Substitutions in a minibinder against an IPT/TIG domain-containing protein

The target is an IPT/TIG domain-containing protein from Micromonosporaceae, or possibly one domain of it: MATTPTTRVTSLARSHRLDVDTAVYPAVNYEQLMGIEDLKLIEEVRVEEDEVYNDNGAMRETNTGYSWRLEGKLAYSTNLAGSAVDTIHAFLRTRFKAHRTGRVENAEFGIRIYNRNGLDDLHNCEGRVYVKSWTMPGGKGRDAIDIVLQGQGQLADIVNPVASLVPTVTGLDPATGAAAGGNHVNVYGSHFKPNGVPSVTDVDFGAVAADDFTVISDSHLVATAPAGSAGIVQVTVTTADGTSANTAADDYTYTA

The starting design is a 64-residue minibinder: SSVQELAEAYQEANRIGDLELAKVVLKALKGAEGDKEAQKFAKLGFKRVERVEKKRKAEEKKKQ

A model of the two together, with the target as the first chain:
Amino acid sequence: MATTPTTRVTSLARSHRLDVDTAVYPAVNYEQLMGIEDLKLIEEVRVEEDEVYNDNGAMRETNTGYSWRLEGKLAYSTNLAGSAVDTIHAFLRTRFKAHRTGRVENAEFGIRIYNRNGLDDLHNCEGRVYVKSWTMPGGKGRDAIDIVLQGQGQLADIVNPVASLVPTVTGLDPATGAAAGGNHVNVYGSHFKPNGVPSVTDVDFGAVAADDFTVISDSHLVATAPAGSAGIVQVTVTTADGTSANTAADDYTYTA
Amino acid sequence: SSVQELAEAYQEANRIGDLELAKVVLKALKGAEGDKEAQKFAKLGFKRVERVEKKRKAEEKKKQ
């Protein structure tokens, strides 16, 4: 006898990224889908209770099917400058057309979802999908699209491809200052404010913490140089994901 | 969210160099049970506070 499917809905909108594999098998080319909102993972497991007992009298259930899909809203638009449509959005539209016309081998593609901060949670996974629906709201001037990506086969666990959002330092301005410190230094890099959240816990000039700092954007912070000794030190940025690697771009010269 | 607001408050504390404000904010982040990211952030933030406090105490000793 069949029972009602068990359905799980997981909101991923603020915590996860979705990548689309635009390559032709066996190549892989994941690119992040920008403009996706209200992303949800829906999983359904169908089970039947067995009339057969086990040795201890406990009820058994048999899994008769698993399905999954992703639902979301796609901000399908150009920027204010009137640039071309996002290439990944165009790819998805093409795959919807292929599905709609029954061209199955051109309709399926790979996706992966993963925690945007590299967290090892239960929703780092990949699978294959097709675009099941693509619904444009009528005449409102909004360019959001209700999109459904229907899962094909298993949704497999993966290692988070962002194993670490380790910050980087790509430049300093100025790259030199007096040993007394107290001057402001612009630090350029990446992963200072992932997903709009300031993540920097510390900024170091060599072994000495900056007197203060302000995160301006994901790629820019301003630090006050501490007192130091003449010579070259590395300016590093630390988040929960790690400390930036030593490169020539992070060299700061203290002058006597 | 409250975690995001606390992270922004920590940034403000570091902008103005206010270690006591930083500690208050970090204590709140450490108490975010079930949020491993917030607790890791707080742990690292407390390490910075200790380093800056040590530096300030060393500077006070030079005045004596």

The site comprises target strand residues Thr201 to Asp204 and Asp211 to Val215, together with neighboring loops. Binder helix 1 runs from target Val197 and Pro198 toward Phe213 and Thr214, while helix 3 crosses target Ala240 and Thr201 and reaches the acidic Asp202, Asp204 and Asp211.

None of these binders has been made or assayed; all structures and binding effects are computed. Each mutant is built on and compared with the baseline, the best design up to that point.

If the binder undergoes Phe41Ile, its complex with the target is predicted to form far less readily. Phe41, on helix 3, lies against target Ser199 and Thr201, whereas the mutant cannot be placed reliably on the target. A shorter, β-branched side chain may cover this surface less well than a flat ring.

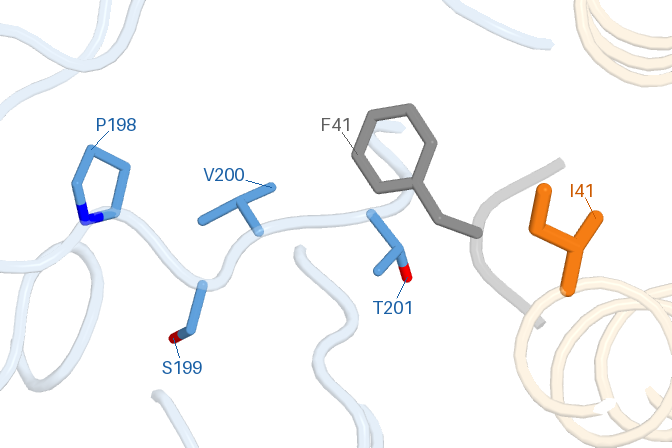
Phe41Ile is shown with the old side chain in gray, the new one in orange, and target Pro198, Ser199, Val200 and Thr201 in blue. Here and below, any dashes link polar atoms that lie close in one sampled model; the text counts only contacts that most of the models share.

With Glu8Lys+Lys40Arg, modelled binding to the target drops sharply. In the baseline, binder Glu8 rests on target Pro198, and binder Lys40 touches target Ala240 and hydrogen-bonds to its backbone. The mutant has no dependable bound structure, and the effect of the charge reversal cannot be separated from that of the bulkier arginine.

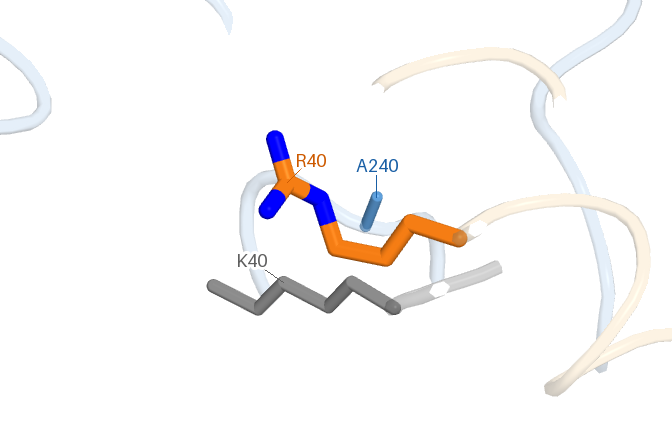
Lys40Arg is shown beside target Ala240.

Once Gln11Tyr+Arg48Leu is introduced, the design is predicted to become a much weaker binder. Binder Gln11 contacts target Pro198 and hydrogen-bonds to the Val215 backbone. Binder Arg48 lies on target Phe213, forms a salt bridge with Asp202 and hydrogen-bonds to the backbone of Ala210 and Asp211. Leucine can make none of these polar bonds, although either substitution could account for the mutant's uncertain placement.

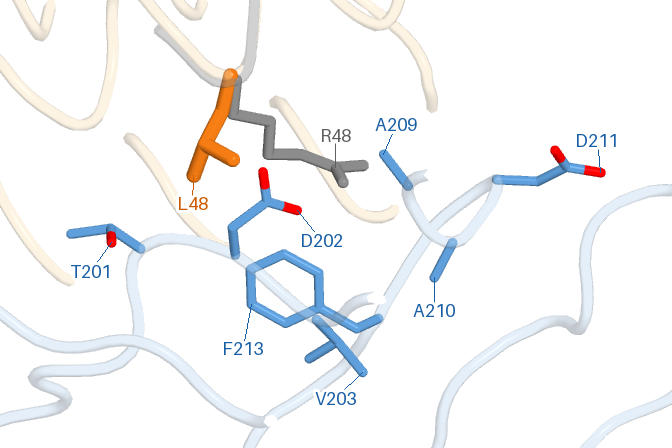
Arg48Leu is laid onto the earlier design's pose, near target Asp202, Ala210, Asp211 and Phe213.

Lys36Glu+Lys55Arg in the binder is expected to raise affinity for the target. Lys36 has no consistent partner, but Glu36 forms a salt bridge with target Arg116. Arg55 retains the lysine's bonds to target Asp211 and the Ala209 backbone, and adds packing against Val208. Either new contact could contribute, and both substitutions pass into the baseline.

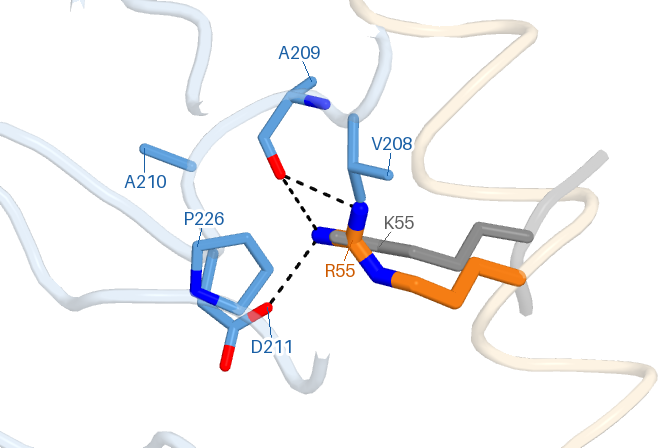
Lys55Arg is shown with target Val208, Ala209 and Asp211.

For predicted binding to the target, Phe41His is roughly neutral, and the baseline keeps Phe41. Histidine stays against target Thr201 but loses Ser199, while binder Glu36 comes near the like-charged target Asp121. Taken with the isoleucine mutant, this suggests that a flat ring matters more at position 41 than hydrophobicity alone.

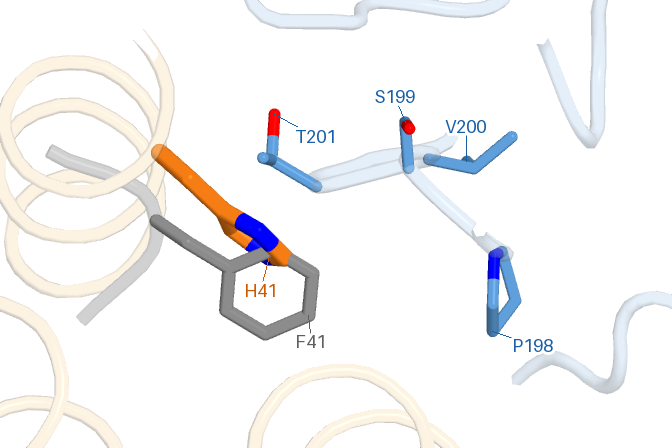
Phe41His is shown with target Pro198 through Thr201.

All told, the Gln4Asp mutant is computed to bind the target more strongly, and it becomes the baseline. Gln4, near the start of helix 1, touches only target Val197. Aspartate keeps that contact and forms salt bridges with target Arg14 and Arg116. Binder Ser1, Val3 and Asp35 also engage target Arg14, and binder Glu37 no longer sits close to target Asp241. Better charge complementarity probably underlies the gain.

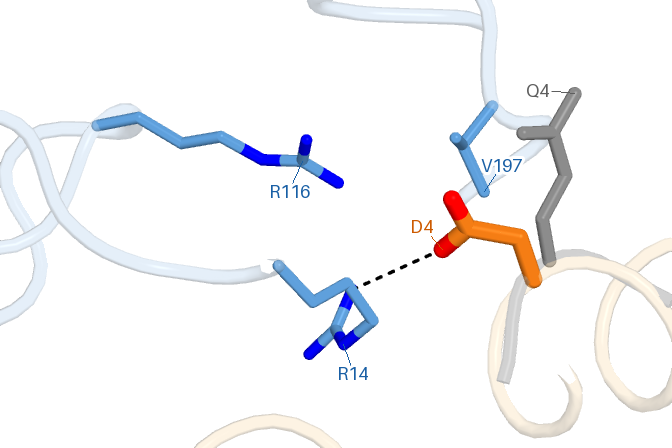
Gln4Asp is shown with target Arg14, Arg116 and Val197, the old binder laid onto the new pose.

If the binder takes on Arg48Tyr, the complex is expected to form much less readily, and no trustworthy binding arrangement emerges. Tyrosine could in principle lie on target Phe213, but it cannot reproduce arginine's salt bridge to Asp202 along with its backbone hydrogen bonds. This single substitution points to a need for the guanidinium group, consistent with the earlier double mutant carrying Leu48.

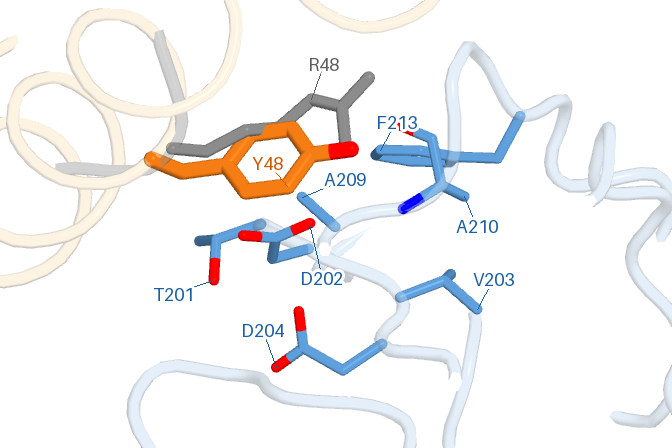
Arg48Tyr is laid onto the earlier design's pose, near target Asp202, Ala210 and Phe213.

With the reversion Arg55Lys, modelled binding holds about steady, and Arg55 is retained. In this background both residues pair with target Asp211 and hydrogen-bond to the Ala209 backbone, so either cation appears sufficient. This hints that Lys36Glu contributes more to the earlier joint gain, although the baseline has since changed.

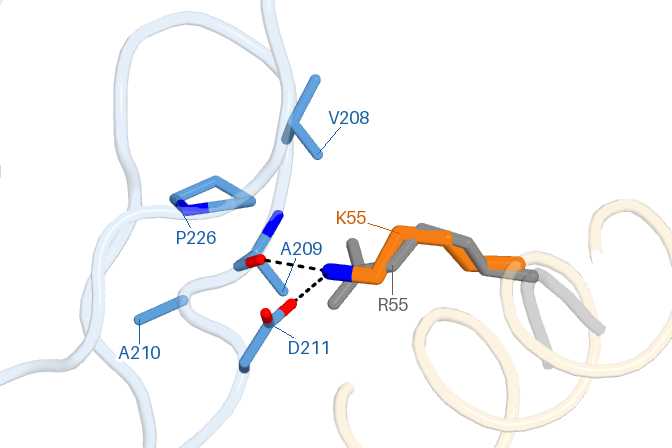
Arg55Lys is shown with target Val208, Ala209 and Asp211.

Once Asp4Ile is introduced, the design becomes a weaker binder in the prediction. Isoleucine still touches target Val197 but cannot form salt bridges with Arg14 and Arg116. Binder Ser1, Asp35 and Glu37 lose their contacts with target Arg14 as well. Hydrophobic packing apparently does not compensate for the missing acid, and Asp4 stays.

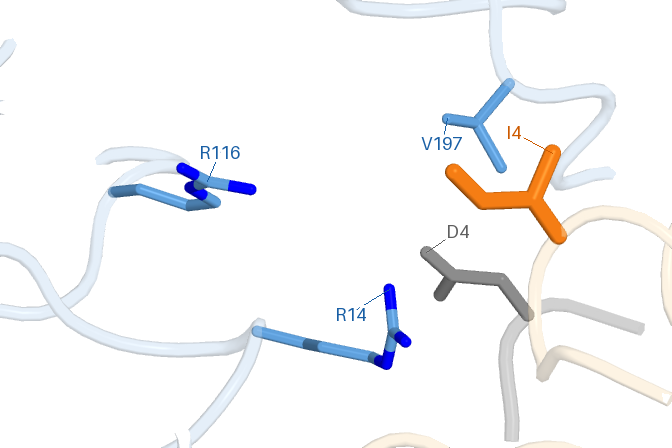
Asp4Ile is shown with target Arg14, Arg116 and Val197.

Glu37Phe in the binder is expected to increase affinity, and it is carried forward. Glu37, on helix 3, forms a salt bridge with target Arg14, hydrogen-bonds to Asn115 and Asn117, and touches Leu119. Phenylalanine instead settles against the target loop residues Val197, Ser199 and Ala240. Binder Asp4 gives up target Arg116 and Val197 and joins binder Ala7 on target Pro198, while binder Arg55 regains target Val208. Covering these largely nonpolar loop residues with a ring seems to outweigh the lost polar bonds.

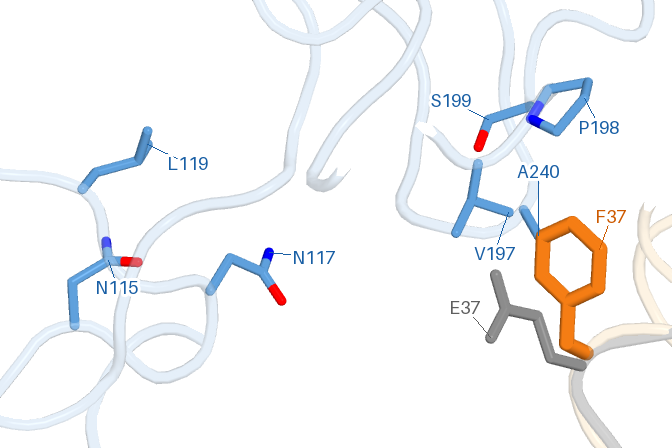
Glu37Phe is shown with target Asn115, Asn117, Leu119, Val197, Ser199 and Ala240.

For computed binding to the target, Gln11Arg is highly detrimental. In the current baseline, binder Gln11 hydrogen-bonds to the backbone of target Val200, whereas the mutant's position on the target is unresolved. A longer, charged side chain may not fit where the neutral amide approaches the target main chain.

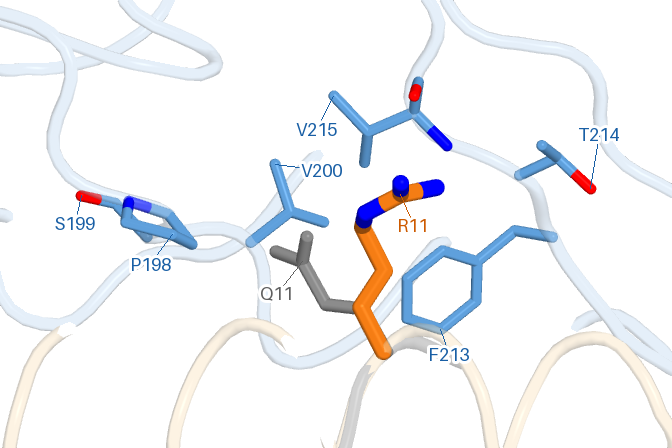
Gln11Arg is laid onto the earlier design's pose, near target Pro198, Val200, Phe213 and Val215.

Overall, the Tyr10Thr mutant is predicted to bind the target far more weakly. Binder Tyr10 lies against target Thr201 and hydrogen-bonds to its backbone, but threonine makes no lasting contact, probably because it is too short. Binder Asp4 and Ala7 also leave target Pro198, and binder Leu44 leaves target Thr238. New main-chain hydrogen bonds from binder Asn14 and Arg15 to target Phe213 do not appear to compensate.

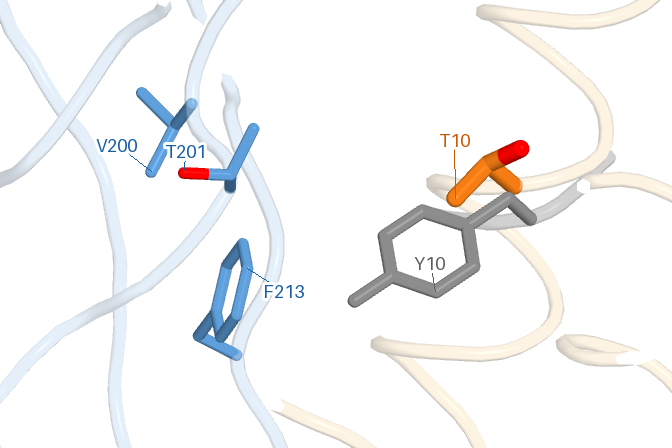
Tyr10Thr is shown with target Val200, Thr201 and Phe213.

If the binder undergoes Arg51Lys, the complex is predicted to form about as readily, and the baseline is unchanged. Lysine preserves the salt bridges to target Asp202 and Asp204, while losing arginine's hydrogen bond to the Ala207 backbone and its packing against Ala209. Charge pairing therefore seems to be the main contribution of this helix 3 position.

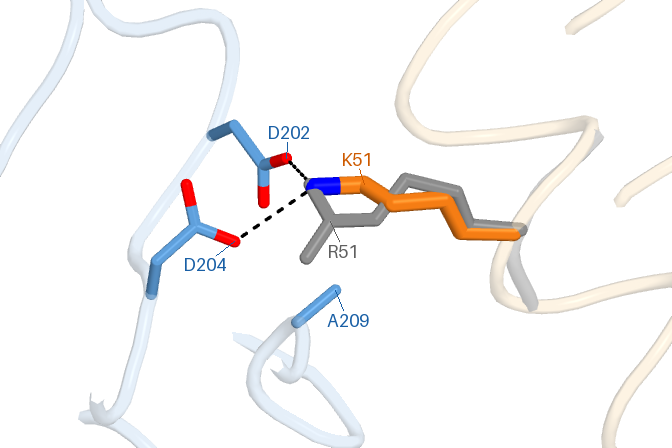
Arg51Lys is shown with target Asp202, Asp204 and Ala209, the old binder laid onto the new pose.

With Arg51Tyr, modelled binding falls steeply, and the mutant finds no well-defined place on the target. An uncharged ring cannot replace the salt bridges to target Asp202 and Asp204. The contrast with lysine supports a requirement for positive charge opposite these aspartates.

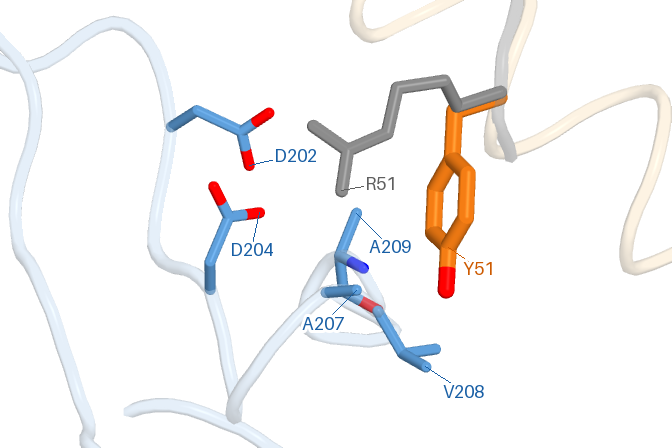
Arg51Tyr is laid onto the earlier design's pose, near target Asp202, Asp204, Ala207 and Ala209.

Once Leu44Val is introduced, the design is expected to be a weaker binder. Valine contacts target Thr201 and Thr238 just as leucine does, and the only loss is elsewhere, between binder Arg55 and target Val208. The contacts do not clearly explain the result, although valine's shorter reach and lower helix propensity may play a part.

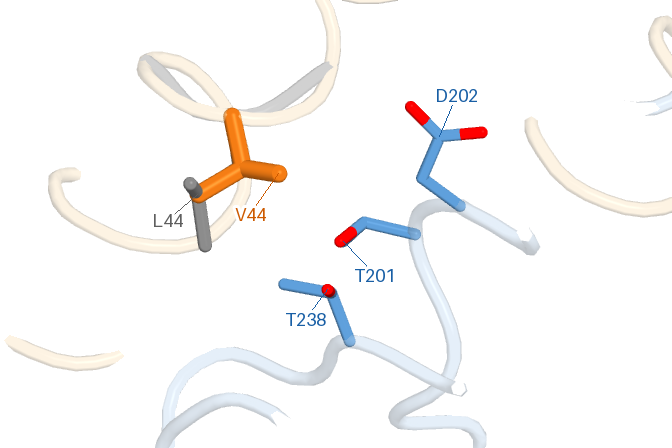
Leu44Val is shown with target Thr201, Asp202 and Thr238, the old binder laid onto the new pose.

Asn14Met in the binder is expected to lower affinity greatly. Asn14 rests against target Phe213, whereas methionine finds no stable partner. Binder Arg15, Arg48 and Arg55 also lose their respective contacts with target Thr214, the Asp211 backbone and Val208. The longer side chain may disturb how both helices sit on this part of the site.

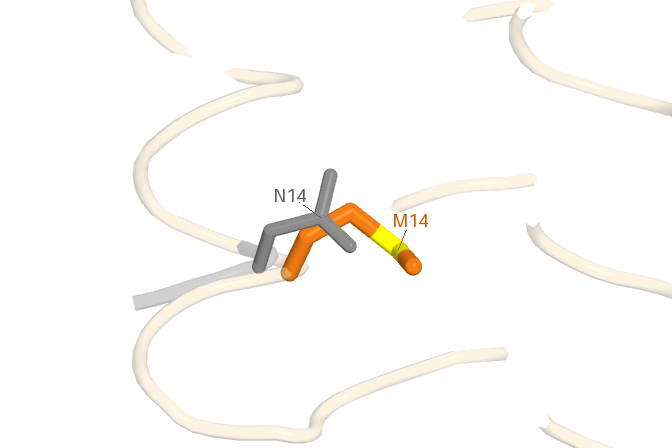
Asn14Met is shown with the old binder laid onto the new pose and no target residue near enough to draw.

For predicted binding to the target, Asp4Glu is essentially neutral, so Asp4 remains. Glutamate touches target Val197 in place of Pro198, and binder Arg55 loses target Val208. Both acids seem acceptable, although neither forms a salt bridge in this background.

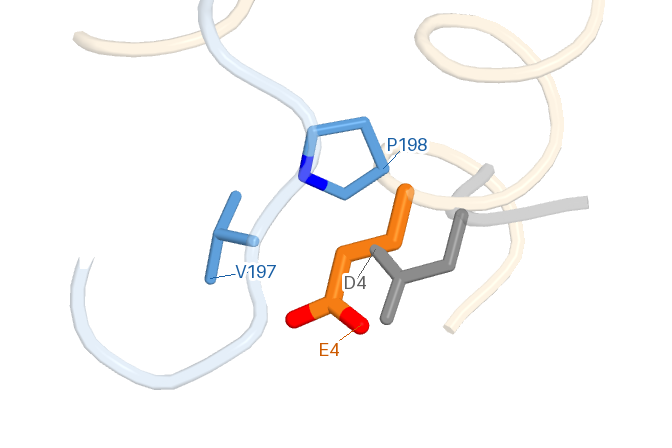
Asp4Glu is shown with target Val197 and Pro198.

The best design overall carries Gln4Asp+Lys36Glu+Glu37Phe+Lys55Arg. Its interface is modelled with confidence, and it is predicted to bind far better than the starting design.

Its sequence is: SSVDELAEAYQEANRIGDLELAKVVLKALKGAEGDEFAQKFAKLGFKRVERVEKRRKAEEKKKQ

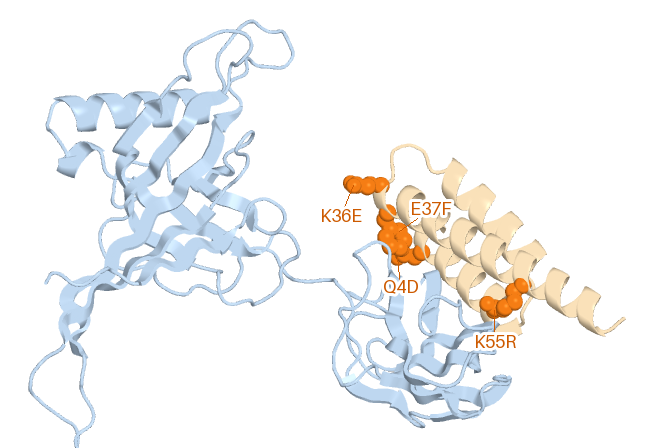
The whole final complex is shown with the target in pale blue, the binder in pale orange and the side chains that differ from the start as orange spheres.

The predictions favor a binder whose helix 3 presents positive charges to target Asp202, Asp204 and Asp211. Binder position 48 is best served by arginine, which also bonds to the target backbone, while positions 51 and 55 accept arginine or lysine. Earlier in that helix, the preference is for packing groups: phenylalanine at 37 against target Val197, Ser199 and Ala240, a flat ring at 41 over Thr201, and leucine at 44 against Thr201 and Thr238. Binder Glu36 may help, but it is never changed alone and has no steady contact in the final complex.

On helix 1, the predictions favor an acid at position 4, Tyr10 and Gln11 for hydrogen bonds to the target backbone, and the compact Asn14 against target Phe213. They disfavor uncharged replacements at binder positions 48 and 51, the β-branched residues tried at 4, 10, 41 and 44, and the longer arginine at 11 and methionine at 14.